# Mutating a minibinder against a PAP2 family phosphatase

The target is a phosphatase PAP2 family protein from Actinomycetota.

Target sequence: MPGLRETDRELYEAIGQAGSPEVDLALRRLSRAANYSRLWVGSAAVLAGLGGPTGRRAAATGMVSVGLTSAVVNQGFKRVFRRDRPLRVDEDLNRHVRMPTSTSFPSGHSASAFAFAQGVSDTMPWTGIGLRILATAVAYSRIHTGVHYPADVAVGALIGMGIGQSTADLVSKRWP

Starting binder sequence: MKKIFLIFLSLIKKQAKYLAKLRKKKKKIDEDGDDDDDELDEEIEEAEDLLIILIIFTIVFYLLKNELNFNKKIKQ

Predicted starting complex, target first:
Amino acid sequence: MPGLRETDRELYEAIGQAGSPEVDLALRRLSRAANYSRLWVGSAAVLAGLGGPTGRRAAATGMVSVGLTSAVVNQGFKRVFRRDRPLRVDEDLNRHVRMPTSTSFPSGHSASAFAFAQGVSDTMPWTGIGLRILATAVAYSRIHTGVHYPADVAVGALIGMGIGQSTADLVSKRWP
Amino acid sequence: MKKIFLIFLSLIKKQAKYLAKLRKKKKKIDEDGDDDDDELDEEIEEAEDLLIILIIFTIVFYLLKNELNFNKKIKQ
Repeated sequence: MPGLRETDRELYEAIGQAGSPEVDLALRRLSRAANYSRLWVGSAAVLAGLGGPTGRRAAATGMVSVGLTSAVVNQGFKRVFRRDRPLRVDEDLNRHVRMPTSTSFPSGHSASAFAFAQGVSDTMPWTGIGLRILATAVAYSRIHTGVHYPADVAVGALIGMGIGQSTADLVSKRWP
Repeated sequence: MKKIFLIFLSLIKKQAKYLAKLRKKKKKIDEDGDDDDDELDEEIEEAEDLLIILIIFTIVFYLLKNELNFNKKIKQ
């Protein structure tokens, strides 16, 4: 019986064969746009600057969530769980982004995206739905662009959602 | 706010025109057989990144305003 690791690699390889030239470029650009959490920092600025008190609370909760998730992922999980990043099965440079030097598990982009979306969702649930759709696209782009296995992305999303909800719960108790 | 939304759209249009200009310059270099220009390639990537970021900020603003308007209607 093939193990979960083999299934994860097989799904990665199947995704590497999917797409079209237009989809490949769009996901490459989305993946780059999400570098350094700048999408989430900038989205927080939009919410805080243009969304009044509601937007400011959503932005603060989202950004605290991103910061905590980044710390847990980069200082905790990546130091304990070491996984090599995928071998690229195709030499199609149009879809690929720069390979990070850190370990593969879990995905920082995925974790940050879902942490922000979940943190915002408590205060602004409809905006949160849109951000979750965006977070899903960002997370998928990490597999499509050849830098993460699906499990890296899935676990990252779960860590981000968990921390985001915990942050939102604490904020609700302190500032009802 | 309709005015703020139009400002976002104007910024997106400006960035898209700038990116198109850079891509024309790159195509001309390639057609002439000149050496690759690493600074132009980086400028194109940065322009692409900023265009995507502006579009996403516009979407976030749209979602934000719709939610605040919806919340006002429910409370009335």

All structures and binding effects described here come from computation rather than measurement.

## 1. Glu48Asp and Val60Trp

The first mutant combines Glu48Asp and Val60Trp, both in the binder's second helix, and ranks far lower than the starting design. Originally, Glu48 forms salt bridges with target Arg29 and Arg32, while Val60 rests against target Ser43, Val46 and Leu47. The mutant cannot be placed reliably on the target. Aspartate may fall short of the arginines, or tryptophan may be too bulky, but the two effects cannot be separated. The starting design remains the running best.

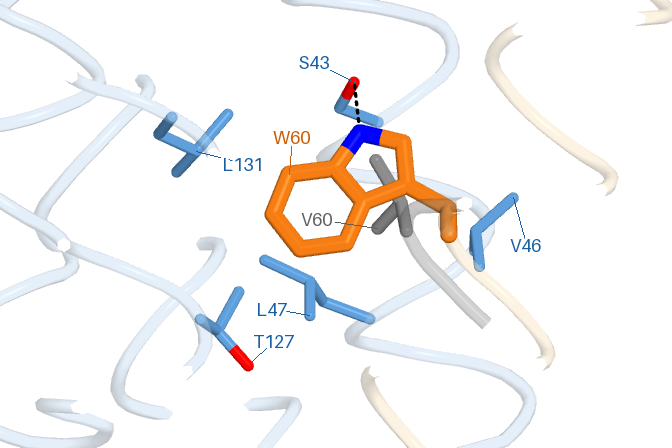
Val60Trp near target Ser43, Val46, Leu47 and Leu131, with the old side chain in gray, the new one in orange and target residues in blue. Here and below, any dashes link polar atoms that lie close in one sampled model; the text goes by what most predictions agree on, which may be fewer bonds.

## 2. Lys65Leu

Lys65Leu, further along the second helix, has a strongly negative predicted effect and is dropped. Lys65 donates a hydrogen bond to the backbone of target Leu50. A leucine side chain cannot do this, which may be part of why no convincing complex emerges.

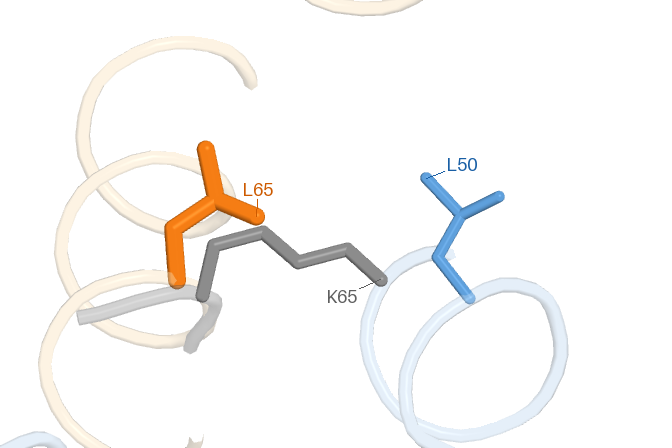
Lys65Leu beside target Leu50.

## 3. Lys65Arg

Lys65Arg is computed to be highly unfavorable, so lysine stays. Arginine keeps the charge and could in principle bond to the backbone of target Leu50, yet the binder's placement is again uncertain. Positive charge alone seems insufficient, and lysine's shape may matter.

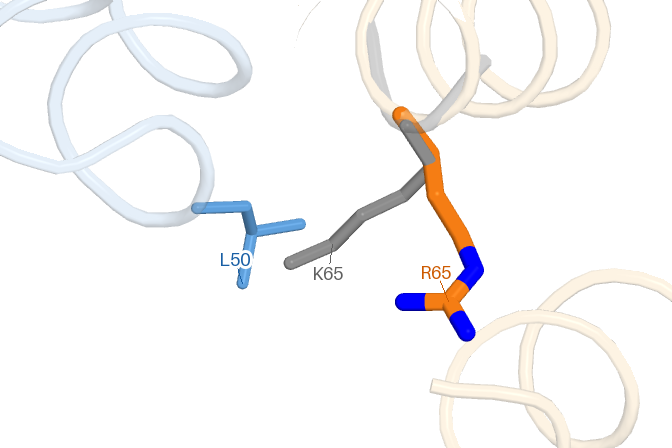
Lys65Arg laid onto the earlier design's pose, beside target Leu50.

## 4. Ile52Val

With Ile52Val, in the second helix, the binder ranks higher and becomes the running best. Isoleucine touches target Ala33, whereas valine, one carbon smaller, meets both Ala33 and Leu30. Binder Asp49 meanwhile stops packing against target Arg38. The smaller hydrophobic side chain may let the two helical surfaces fit together more comfortably.

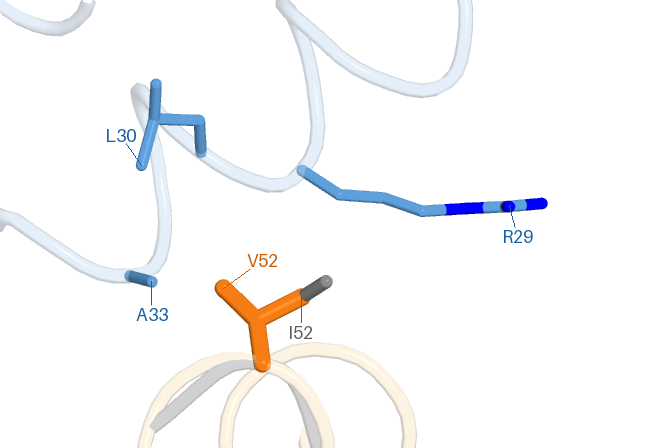
Ile52Val with target Arg29, Leu30 and Ala33.

## 5. Leu63Ile

Leu63Ile makes the design much less likely to bind, by the model, and is discarded. Leu63, in the second helix, lies against target Thr127 and Gly130, while the mutant has no dependable bound arrangement. Isoleucine is the same size but branches next to the backbone, which could crowd this spot or strain the helix.

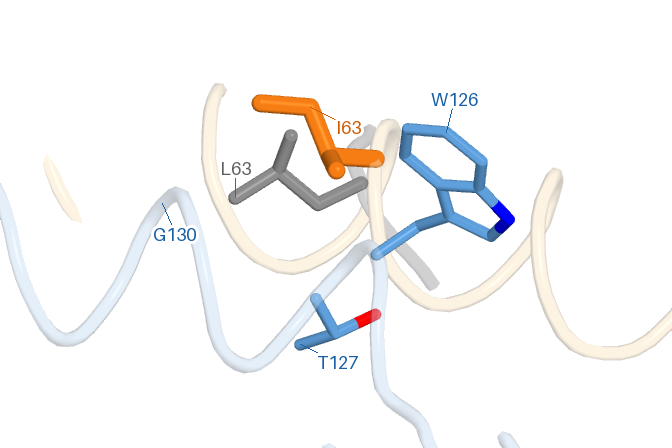
Leu63Ile superimposed on the earlier design's pose, with target Trp126, Thr127 and Gly130.

## 6. Val60Leu

The predicted effect of Val60Leu is positive, and it joins Ile52Val in the running best. Leucine keeps valine's contacts with target Ser43, Val46 and Leu47 and also reaches Leu131. Neighboring contacts shift: binder Leu64, for example, trades target Leu50 for Val46, and binder Ile53 loses target Leu39. The benefit plausibly comes from a longer hydrophobic side chain spanning two target helices.

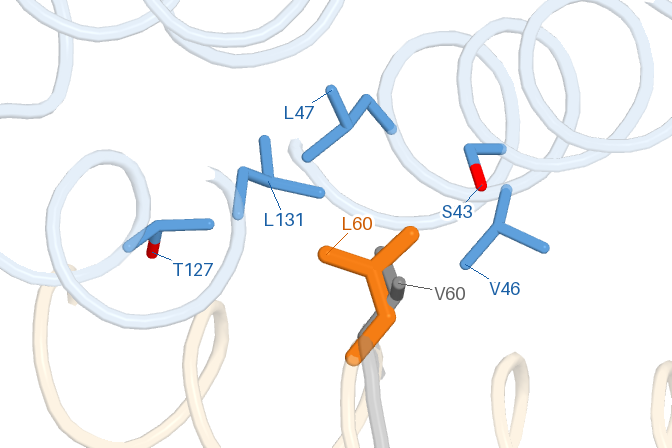
Val60Leu among target Ser43, Val46, Leu47 and Leu131.

## 7. Leu64Met

Leu64Met, in the second helix, ranks about level with the running best and is not kept. Leucine here touches target Val46 and Leu47, while methionine lies against Leu47, Leu50, Gly51 and Met124. The flexible side chain suits this nonpolar patch, but touching more residues does not necessarily improve the prediction.

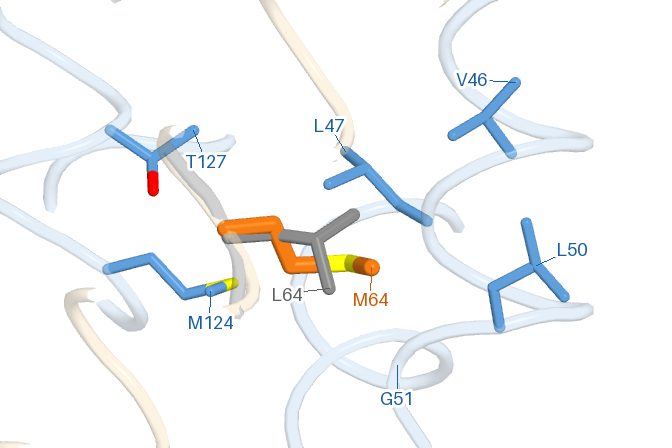
Leu64Met with target Val46, Leu47, Leu50, Gly51 and Met124.

## 8. Met1Gln and Phe57Leu

Together, Met1Gln and Phe57Leu are computed to be favorable, and both enter the running best. Position 1, in a loop at the start of the binder, has no lasting target contact before or after. At position 57, in the second helix, leucine covers the same target residues as phenylalanine: Gly42, Ser43 and Val46.

Elsewhere, binder Asp49 regains its packing against target Arg38, binder Leu64 exchanges target Val46 for Leu50 and Gly51, and binder Glu48 stops packing against target Arg29. Leucine may fit the target helix more easily than a rigid ring, but neither mutation is tested alone, so the credit belongs to the pair.

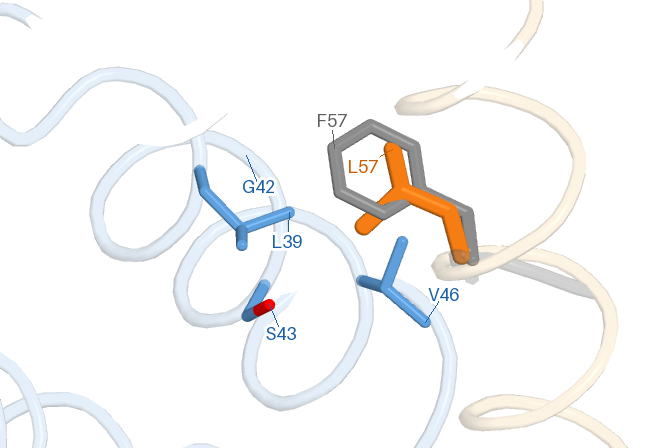
Phe57Leu facing target Leu39, Gly42, Ser43 and Val46.

## 9. Ile56Val and Leu64Met

Pairing Ile56Val with Leu64Met has an essentially neutral predicted effect, and neither is carried forward. Both second-helix positions keep their target partners: Leu39 and Leu134 for position 56, and Leu47, Leu50, Gly51 and Met124 for position 64. Nearby gains and losses may balance, as binder Val52 picks up target Leu30 while binder Leu60 loses target Leu47, among other shifts.

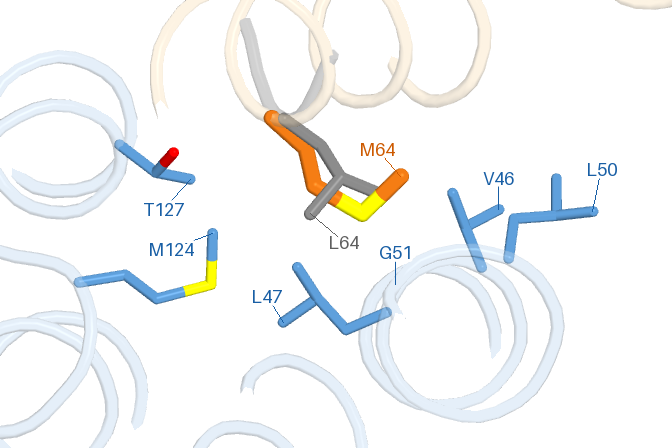
Leu64Met, one of the paired mutations, with target Leu47, Leu50, Gly51 and Met124.

## 10. Leu64Met

Leu64Met alone, now on the design carrying Gln1 and Leu57, leaves the ranking about where it is. Methionine and leucine both touch target Leu47, Leu50, Gly51 and Met124, suggesting that this patch accepts either similarly sized hydrophobic residue. The running best keeps leucine.

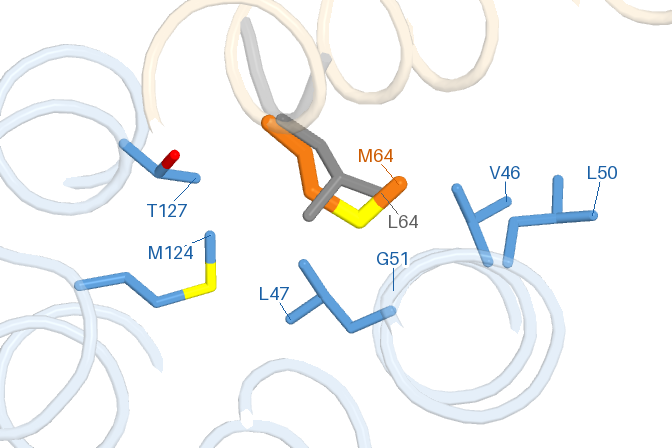
Leu64Met against target Leu47, Leu50, Gly51 and Met124.

## 11. Asp41Asn

Asp41Asn is computed to be neutral and is left out. It removes a negative charge from the second helix, at a position where neither side chain steadily engages the target. Binder Glu48 recovers its packing against target Arg29, without evident benefit.

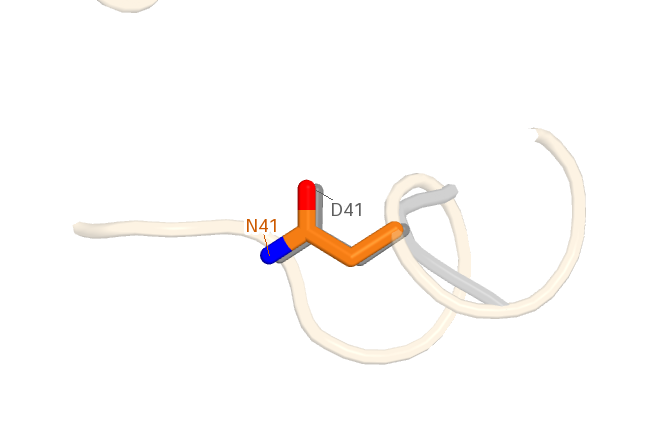
Asp41Asn, with no target residue close enough to draw.

## 12. Lys25Glu

With Lys25Glu, in the first helix, the design is about as likely to bind as before, by the model. Neither residue holds a contact with the target, which probably explains why even a charge reversal is tolerated. The running best is unchanged.

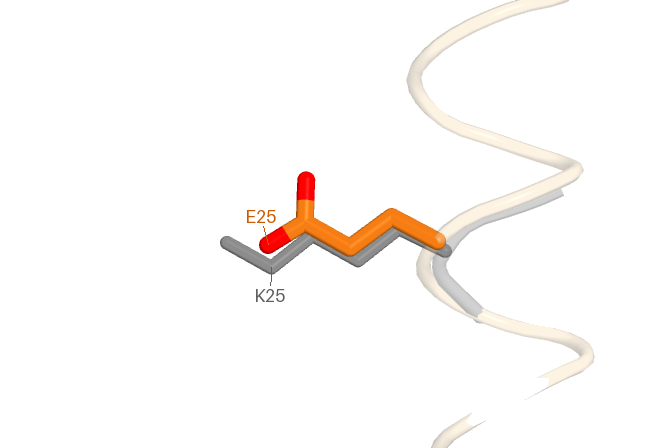
Lys25Glu, with no target residue near enough to show.

## 13. Ile56Val

On its own, Ile56Val ranks alongside the running best and is not adopted. Valine still reaches target Leu39 and Leu134, so isoleucine's extra carbon appears dispensable. Binder Glu48 and Val52 gain packing around target Arg29, while binder Ile53 loses target Ala33. The same substitution that helps at position 52 thus makes little difference one helical turn away.

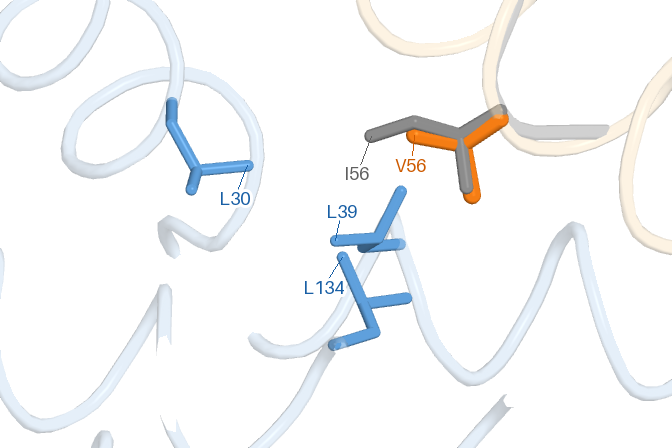
Ile56Val with target Leu30, Leu39 and Leu134.

## 14. Ile74His

Ile74His barely alters the prediction and is set aside. The position lies near the end of the second helix, where neither the hydrophobic isoleucine nor the more polar histidine finds a consistent partner on the target.

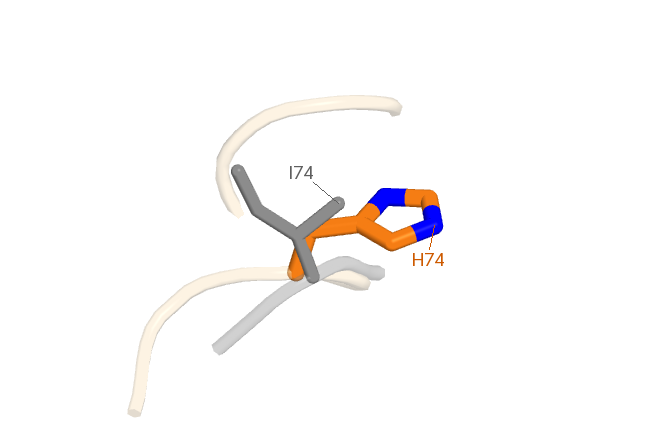
Ile74His, with no target residue within drawing range.

## 15. Leu63Ser

The predicted effect of Leu63Ser is neutral, and leucine is retained. By now Leu63 only grazes target Thr127 and Gly130, and serine replaces that with a hydrogen bond to Thr127. Binder Glu46 gains a salt bridge to target Arg38 and binder Phe70 meets target Trp126, while binder Leu60 and Leu68 lose some packing. Leucine's bulk therefore seems unnecessary. The earlier trouble with isoleucine may reflect its branching, although that mutation was made on a different running best.

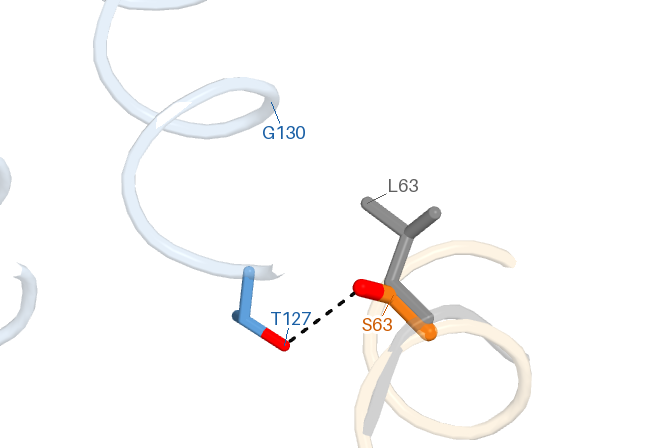
Leu63Ser beside target Thr127 and Gly130.

## 16. Glu67Gln

Glu67Gln, late in the second helix, ranks lower and is rejected. Glu67 sits against target Met124 and Trp126, and forms hydrogen bonds with the backbone of Trp126 and Thr127 and with the Thr127 side chain. Glutamine keeps all but that side-chain bond, and among other shifts binder Leu68 loses target Thr54 and Met124. These backbone groups lie at the start of a target helix, where exposed NH groups generally favor a negative charge, so a neutral amide is probably a poorer cap.

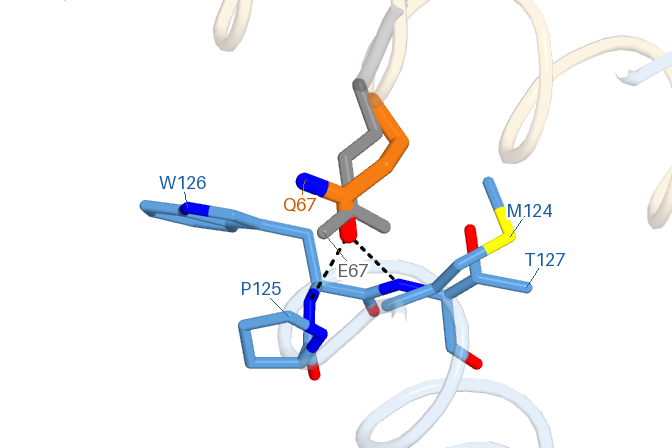
Glu67Gln with target Met124, Pro125, Trp126 and Thr127.

## 17. Glu67Arg

Glu67Arg is computed to be very unfavorable, and the running best keeps glutamate. No trustworthy complex is predicted, so there are no new contacts to inspect. Arginine is long, positive and a hydrogen-bond donor, which likely makes it a poor match where glutamate accepts bonds from target Trp126 and Thr127.

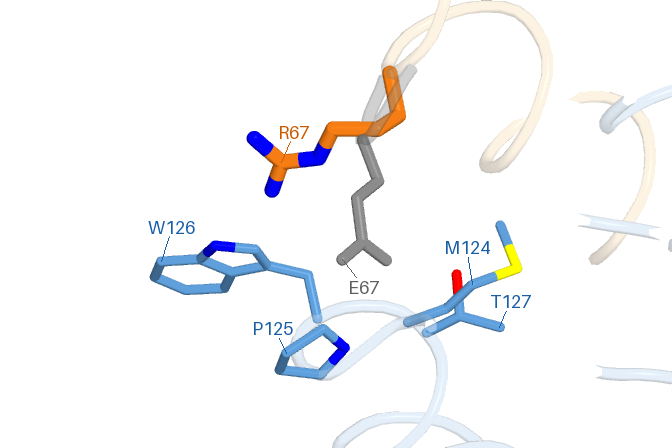
Glu67Arg near target Met124, Pro125, Trp126 and Thr127.

## The final design and what this target wants

The best design overall carries Met1Gln, Ile52Val, Phe57Leu and Val60Leu. It ranks far higher than the start, and its interface is predicted with confidence.

Final binder sequence: QKKIFLIFLSLIKKQAKYLAKLRKKKKKIDEDGDDDDDELDEEIEEAEDLLVILIILTILFYLLKNELNFNKKIKQ

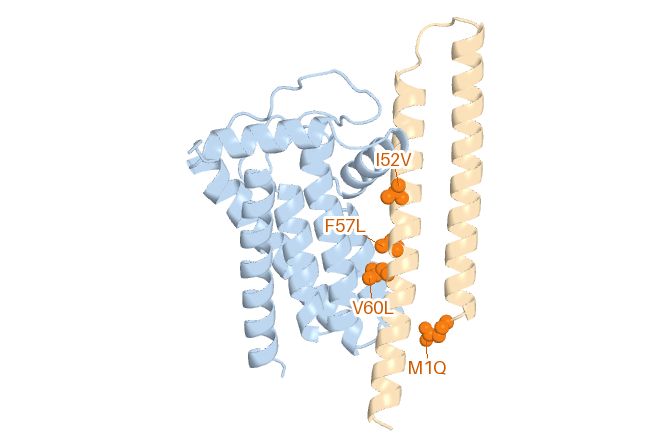
The whole final complex, with the target in pale blue, the binder in pale orange and the side chains that differ from the start as orange spheres.

The predictions favor a binder whose second helix presents a hydrophobic stripe with acidic residues at both ends. At one end, binder Glu45, Glu48 and Asp49 pair with the target's cluster of Arg28, Arg29, Arg32 and Arg38. At the other, binder Glu67 caps the target helix at Trp126 and Thr127, where glutamate is preferred over glutamine and strongly preferred over arginine.

Between them, the predictions lean toward aliphatic side chains of moderate size: valine at binder position 52, leucine at 60, isoleucine or valine at 56, and leucine or methionine at 64. Leucine at 57 is supported only together with Met1Gln. Binder Ile53, Phe61 and Leu68 complete the stripe, and Ile4 and Phe8 from the first helix help cover target Leu50.

The predictions argue against isoleucine at binder position 63, although serine is tolerated, and against combining Asp48 with Trp60. They also favor lysine at 65 over leucine or arginine, though its hydrogen bond is not among the final contacts, so that preference is not fully explained. The mutations tried at binder positions 25, 41 and 74, away from the interface, make little predicted difference.